Researcher: The target is a YtkA-like domain-containing protein from Planococcaceae: MKKFAWLGIPLLLLAACGSEEAESSGTGPQVEEVKVAFNTETQAEPAEEVVLSVTITQGDEAVEDADEVVYEVWQSGDRNNSEMIPAEHTENGVYEAQINFEEEGLYYMQAHTTARSLHVMPKQELTVGDPDPASIISDDSDDAQGMDKMEDHSEH

The starting design is an 86-residue minibinder: SETIEALEKLLREFDDPNYSNDYFNFKIMLLAYRLRKEFERRGVDERVIEFLKEIKKFLRENSGKLSREELREIAEKILEIARRNQ

This is the structural model for those sequences.
Amino acid sequence: MKKFAWLGIPLLLLAACGSEEAESSGTGPQVEEVKVAFNTETQAEPAEEVVLSVTITQGDEAVEDADEVVYEVWQSGDRNNSEMIPAEHTENGVYEAQINFEEEGLYYMQAHTTARSLHVMPKQELTVGDPDPASIISDDSDDAQGMDKMEDHSEH
Amino acid sequence: SETIEALEKLLREFDDPNYSNDYFNFKIMLLAYRLRKEFERRGVDERVIEFLKEIKKFLRENSGKLSREELREIAEKILEIARRNQ
């Protein structure tokens, strides 16, 4: 029964952070926030077509009339070379696009959403293939590649 | 063209206080990106293509730091480029 050593990694369950962002609420007139939640998986293979997908809601209502949804996609640390991919509404407030990734790596997608006069732009990671973790460049700052203390100091 | 119409629409929105500078920063980046992709397909002068790439980079690097007036000037410049290379 050599089991529990890694059963104690409920970190995968922490993806629940995406299930609980009912966050700010209007304090004045009833103004409900626009919520944008990814349906896209967090793992893909090179050359595999990935369906980029979000569900947009306001309160309990599906937002089927967003003014615009655009996915910005980039490899971690390389946002200046991002791709910008328009989405189309399919149904029930779901907005989709497709992309292929040729190279392994850690990528980000950000769903730039304009709806109900709000601009909401959640971000999600996507791991393509099995990249070497040591080769991944931090994306915390567009201006400061390699400044992350977690990186090996030898590169400087 | 579609991109020219989108730029003209965007410029009409600049006086609407309901839109944030972050919205305009993003929309200008998006339209610069779209225009560049169109120009690449058409074989437009590489210097024009490179300028559009630099505009997107500038907007990314200065996100949150540009005034409404500066953003409008950039959008107007991109529109001028689009019209000149129609």
């Amino acid at each position: 029964m050599k089991k529990f050593a890694w059963l104690g990694i409920p970190l995968l369950l922490l993806a629940a952070c995406g299930s609980e962002e009912a966050e700010s609420s209007g304090t004045g007139p009833q103004v409900e926030e626009v919520k944008v939640a990814f349906n896209t998986e967090t793992q893909a293979e090179p050359a595999e077509e990935v369906v980029l997908s979000v569900t947009i809601t306001q309160g309990d209502e599906a937002v089927e009339d967003a003014d615009e949804v655009v996915y910005e996609v980039w490899q971690s640390g390389d946002r200046n070379n991002s791709e910008m991919i328009p989405a189309e509404h399919t149904e029930n407030g779901v907005y989709e696009a497709q992309i292929n990734f040729e190279e392994e790596g850690l990528y980000y997608m950000q769903a730039h959403t304009t709806a109900r006069s709000l601009h909401v732009m959640p971000k999600q990671e996507l791991t393509v293939g099995d990249p070497d973790p040591a080769s991944i460049i931090s994306d915390d700052s567009d201006d400061a590649q390699g400044m992350d203390k977690m990186e090996d100091h030898s590169e400087h | 063209s579609e991109t020219i119409e989108a730029l003209e629409k965007l410029l009409r929105e600049f006086d609407d206080p309901n839109y944030s500078n972050d919205y305009f920063n993003f929309k200008i980046m998006l339209l610069a990106y779209r225009l560049r992709k169109e120009f690449e397909r058409r074989g437009v002068d590489e210097r024009v293509i490179e300028f559009l790439k630099e505009i997107k980079k500038f907007l990314r690097e200065n996100s949150g730091k540009l005034s409404r007036e500066e953003l409008r000037e950039i959008a107007e410049k991109i529109l001028e480029i689009a019209r000149r290379n129609q």

How does it sit?

Modeller: All structures and binding outcomes here are computed, not measured. The binder's second helix lies across the target's strands. Its Tyr23, Phe26, Leu30 and Tyr33 cover a patch including target Val70, Met84, His112 and Thr114, while its Lys27 and Arg34 pair with target Glu68. The third helix meets the target loop from Arg79 to Ser82. This design is the reference until a candidate outranks it.

Researcher: Binder Phe26 rests against target Val70, His112 and His119, and binder Arg60 pairs with target Glu72 beside Arg79. Would you expect F26M+R60K to destabilise the complex?

Modeller: Yes, it is likely much less stable. Met26 trades target His119 for Met84, and Lys60 misses the salt bridge. A flat ring may suit this patch better, though either mutation could be responsible.

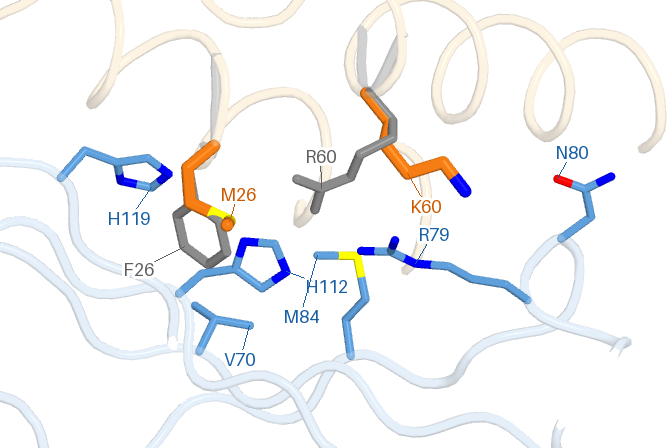
F26M+R60K near target Val70, Arg79 and His112, with old side chains gray, new ones orange and target residues blue. In every panel, a dashed line is a polar contact in that particular model; only those that persist from model to model count as bonds in the text.

Researcher: Binder Tyr33 touches target Met84 and hydrogen-bonds to Glu83. Does binding get worse or better with Y33R+R60Y, which also replaces the bridging arginine?

Modeller: Far worse, most likely. The binder cannot be placed reliably, so contacts offer no explanation.

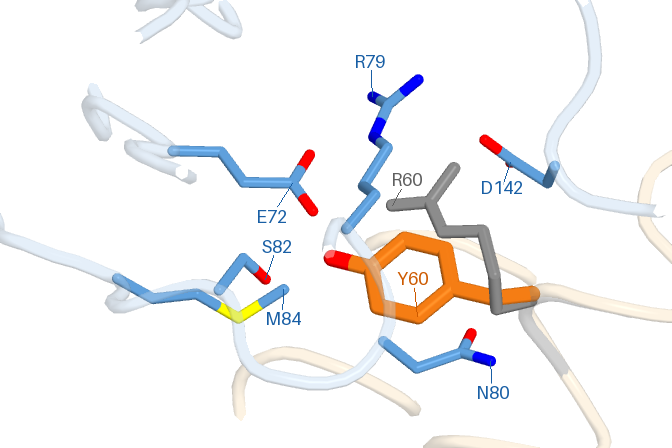
R60Y overlaid on the earlier pose, near target Glu72 and Arg79.

Researcher: Binder Lys56 hydrogen-bonds to target Ser82, and binder Lys57 leans on target Asn80. Does K56Y+K57N strengthen or weaken the complex?

Modeller: It is predicted to weaken it. Tyr56 hydrogen-bonds to target Glu72 and Ser82, and Asn57 to target Asn80. However, the binder moves and its Tyr33 loses the bond to target Glu83, which may outweigh those gains.

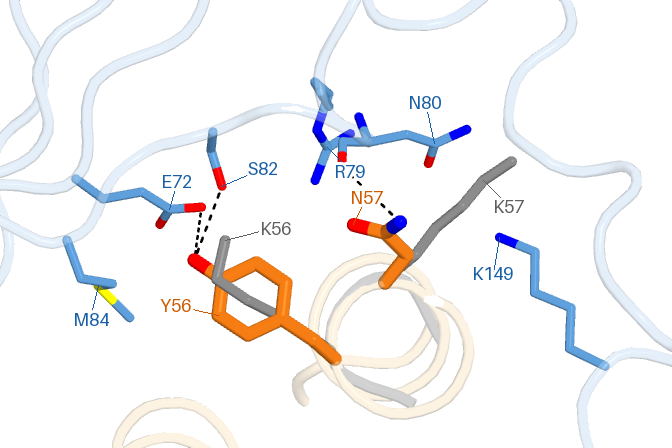
K56Y+K57N beside target Glu72, Asn80 and Ser82.

Researcher: Would Y23E+R60S destabilise the complex? It replaces the ring against target Thr114 and the partner of target Glu72.

Modeller: Yes, it likely does. Glu23 only grazes Thr114, and Ser60 touches target Arg79 but makes no salt bridge. New hydrogen bonds elsewhere apparently fail to compensate.

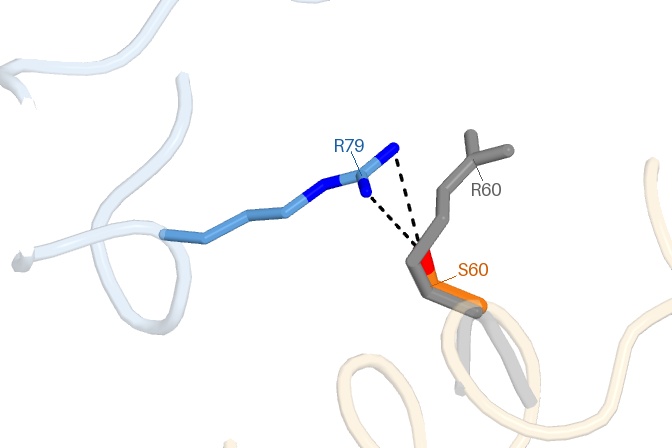
R60S beside target Arg79.

Researcher: In the binder's loops, Asn18 brushes target Ser117 and Ser63 has no lasting contact. Is binding worse or better with N18Q+S63E?

Modeller: Better, most likely, and this becomes the reference. Gln18 hydrogen-bonds to Ser117, while Glu63 just reaches target Met121. Glutamine's extra length may bring its amide within range, although its effect is not isolated.

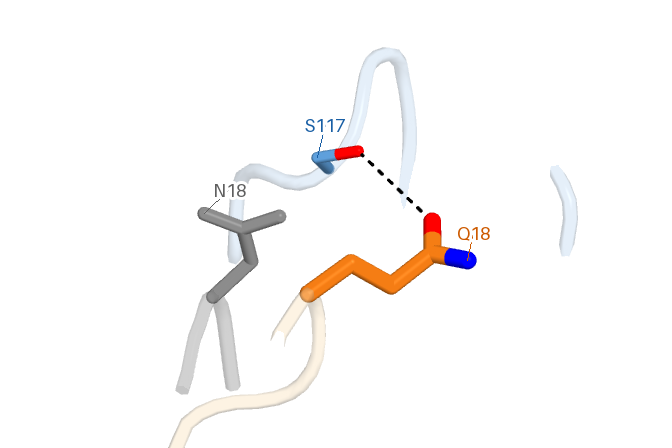
N18Q beside target Ser117.

Researcher: Binder Lys27 and Arg60 form salt bridges with target Glu68 and Glu72, respectively. Does K27Y+R60K strengthen or weaken the complex?

Modeller: It weakens the modelled complex. Lys60 keeps its bridge and bonds to target Gln110, but Tyr27 merely lies against Glu68. Losing that charge pairing is a plausible cost.

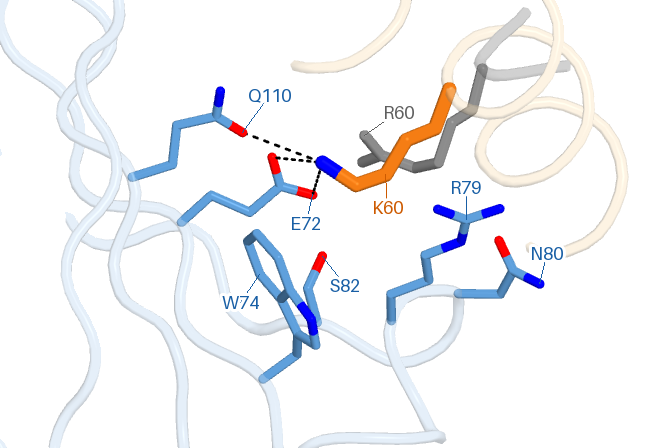
R60K near target Glu72, Arg79 and Gln110.

Researcher: In this reference, binder Tyr33 hydrogen-bonds to the backbone of target Met84, and binder Lys27 still pairs with target Glu68. Would you expect K27R+Y33F to be destabilising?

Modeller: Yes, the predicted loss is large. Arg27 preserves the bridge and Phe33 the packing, but the hydroxyl's bond is gone. The binder shifts, losing contacts at its Gln18 and Tyr23, so that hydroxyl may help position the helix.

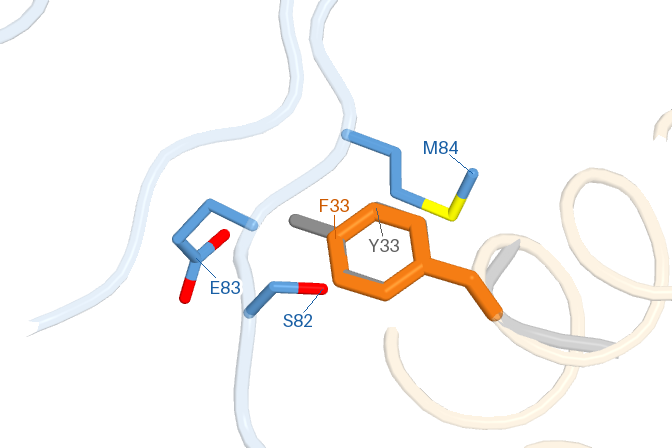
Y33F beside target Ser82, Glu83 and Met84.

Researcher: Y33A+K57R replaces that same tyrosine and the lysine against target Asn80. Does binding get worse or better?

Modeller: Much worse, most likely. Neither new side chain keeps hold of the target. Alanine is presumably too small to cover target Glu83 and Met84.

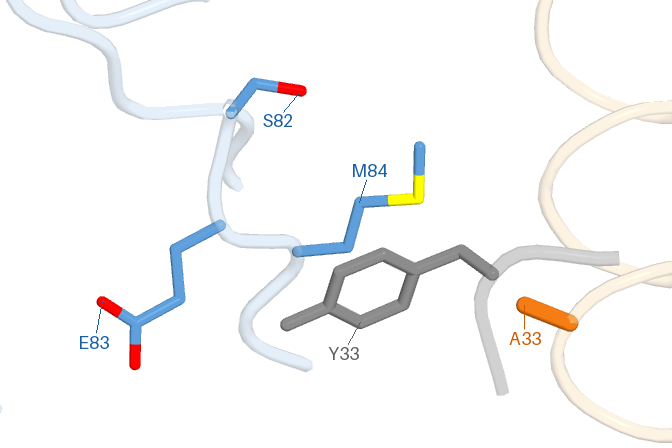
Y33A with target Ser82, Glu83 and Met84.

Researcher: Binder Lys56 bonds to target Ser82, and binder Arg60 sits by both target Glu72 and Arg79. Does K56E+R60I strengthen or weaken the complex?

Modeller: It is predicted to strengthen it, and both mutations carry forward. Glu56 makes no lasting contact, while Ile60 rests against Arg79. The pose adjusts, bringing binder Asp22, Tyr23 and Met29 onto target Met121, His119 and Met84, respectively. Less positive charge near Arg79, combined with nonpolar packing, may repay the lost salt bridge.

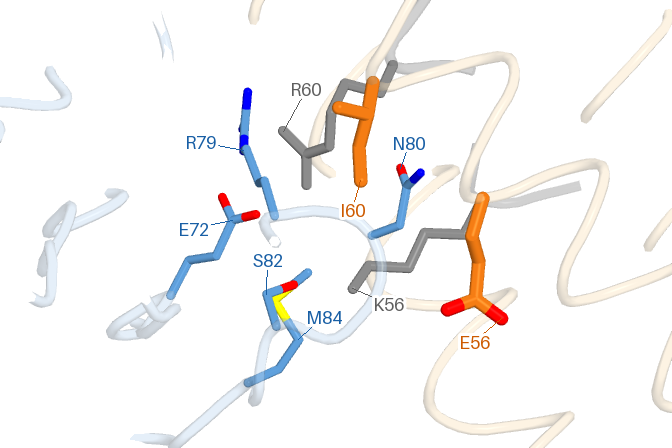
K56E+R60I near target Glu72, Arg79 and Ser82.

Researcher: Binder Gln18 bonds to target Ser117, and binder Phe26 nestles among target Val70, Met84, His112 and His119. Would Q18T+F26H destabilise the complex?

Modeller: Yes, likely severely. No dependable pose emerges, so I can only suggest that histidine is too polar for this patch and threonine too short for that bond.

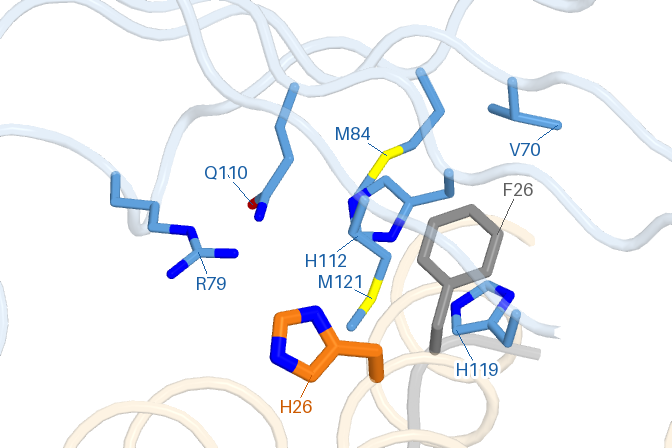
F26H among target Val70, Met84, His112 and His119.

Researcher: Binder Arg34 pairs with target Glu68, and binder Glu63 now pairs with target Arg79. Is binding worse or better with R34Y+E63R?

Modeller: Far worse, most likely. Both bridges disappear. Tyr34 only skims target Pro86, and Arg63 puts a positive charge beside Arg79, probably turning attraction into repulsion.

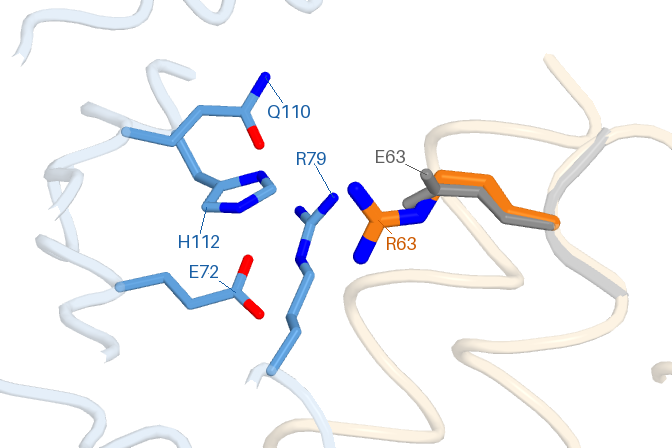
E63R near target Glu72 and Arg79.

Researcher: Binder Asp22 touches target Met121, while binder Tyr33 covers target Glu83 and Met84. Does D22L+Y33M strengthen or weaken the complex?

Modeller: It greatly weakens it, by prediction. Leu22 still meets Met121, but Met33 retains only Met84. A flexible chain may be a poor substitute for tyrosine's broad ring.

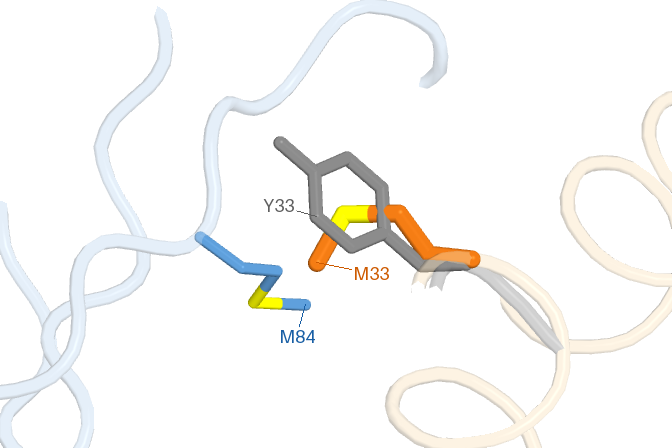
Y33M beside target Met84.

Researcher: Q18H+M29A changes the glutamine bonded to target Ser117 and the methionine against target Met84. Would you expect destabilisation?

Modeller: Yes, stability likely falls. His18 touches Ser117 without the hydrogen bond, and Ala29 hardly reaches Met84. Either loss could matter.

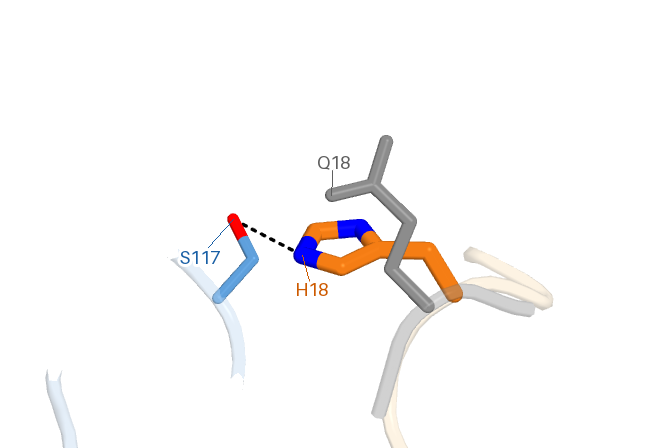
Q18H beside target Ser117.

Researcher: F26L+K57H replaces the ring in the target's Val70 patch and the lysine against target Asn80. Does binding get worse or better?

Modeller: Much worse, most likely. Leu26 reaches target Glu68, Val70 and His112 but loses Met84 and His119, and His57 scarcely meets target Asn80. Neighbouring contacts rearrange too, suggesting that shape matters at position 26 as well as hydrophobicity.

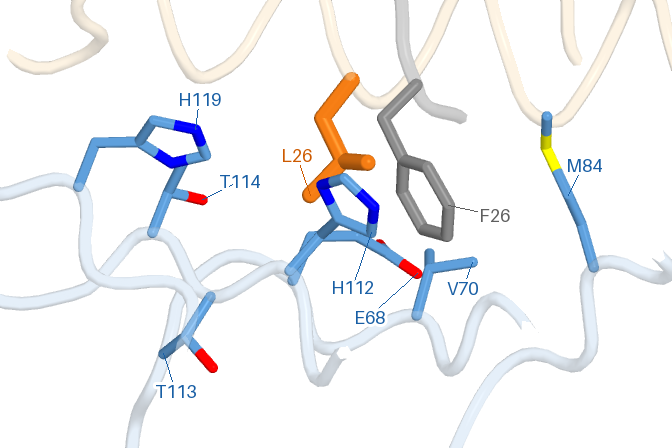
F26L among target Glu68, Val70, Met84 and His112.

Researcher: Binder Ile28, in the second helix, and Glu56, in the third, make no consistent target contact. Does I28P+E56K strengthen or weaken the complex?

Modeller: It is predicted to strengthen it, giving a new reference. The restored Lys56 hydrogen-bonds to the side chain and backbone of target Ser82, a plausible source of the gain. Binder Asp22 adds target His119, while binder Met29 leaves target Met84. Pro28 stays off the target, and proline usually strains helices, so its contribution is unexplained.

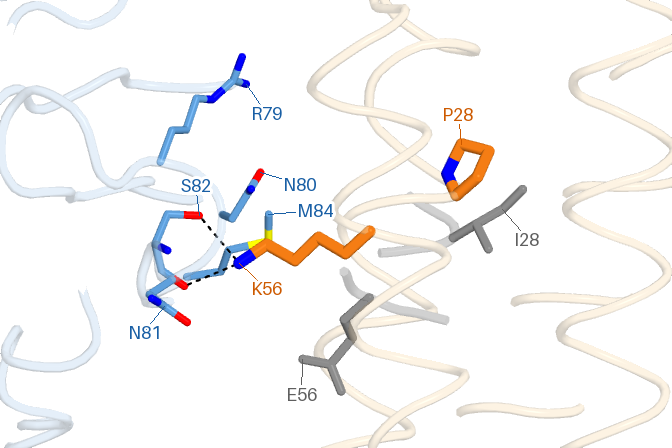
I28P+E56K with target Asn80, Ser82 and Met84.

Researcher: Which design ranks best overall?

Modeller: This one, carrying N18Q+I28P+R60I+S63E, ranks far above the start and has a confidently predicted interface: SETIEALEKLLREFDDPQYSNDYFNFKPMLLAYRLRKEFERRGVDERVIEFLKEIKKFLIENEGKLSREELREIAEKILEIARRNQ

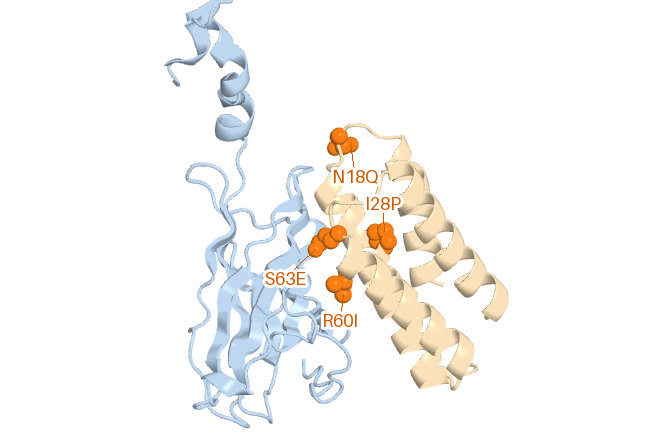
The final complex, with the target pale blue, the binder pale orange and side chains that differ from the start as orange spheres.

Researcher: What does this target want from a binder?

Modeller: The mutations come in pairs, so individual preferences are inferences. The predictions favor an aromatic and nonpolar binder face of Tyr23, Phe26, Leu30 and Tyr33 over the target's strands, with positive residues at binder positions 27 and 34 for target Glu68. Around it, they favor Gln18 for target Ser117, Lys56 for target Ser82, and nonpolar Ile60 with acidic Glu63 for target Arg79. They disfavor smaller or more polar replacements for binder Phe26, stripping binder Tyr33 of its ring or hydroxyl, giving up the bridges to target Glu68, and adding positive charge beside target Arg79.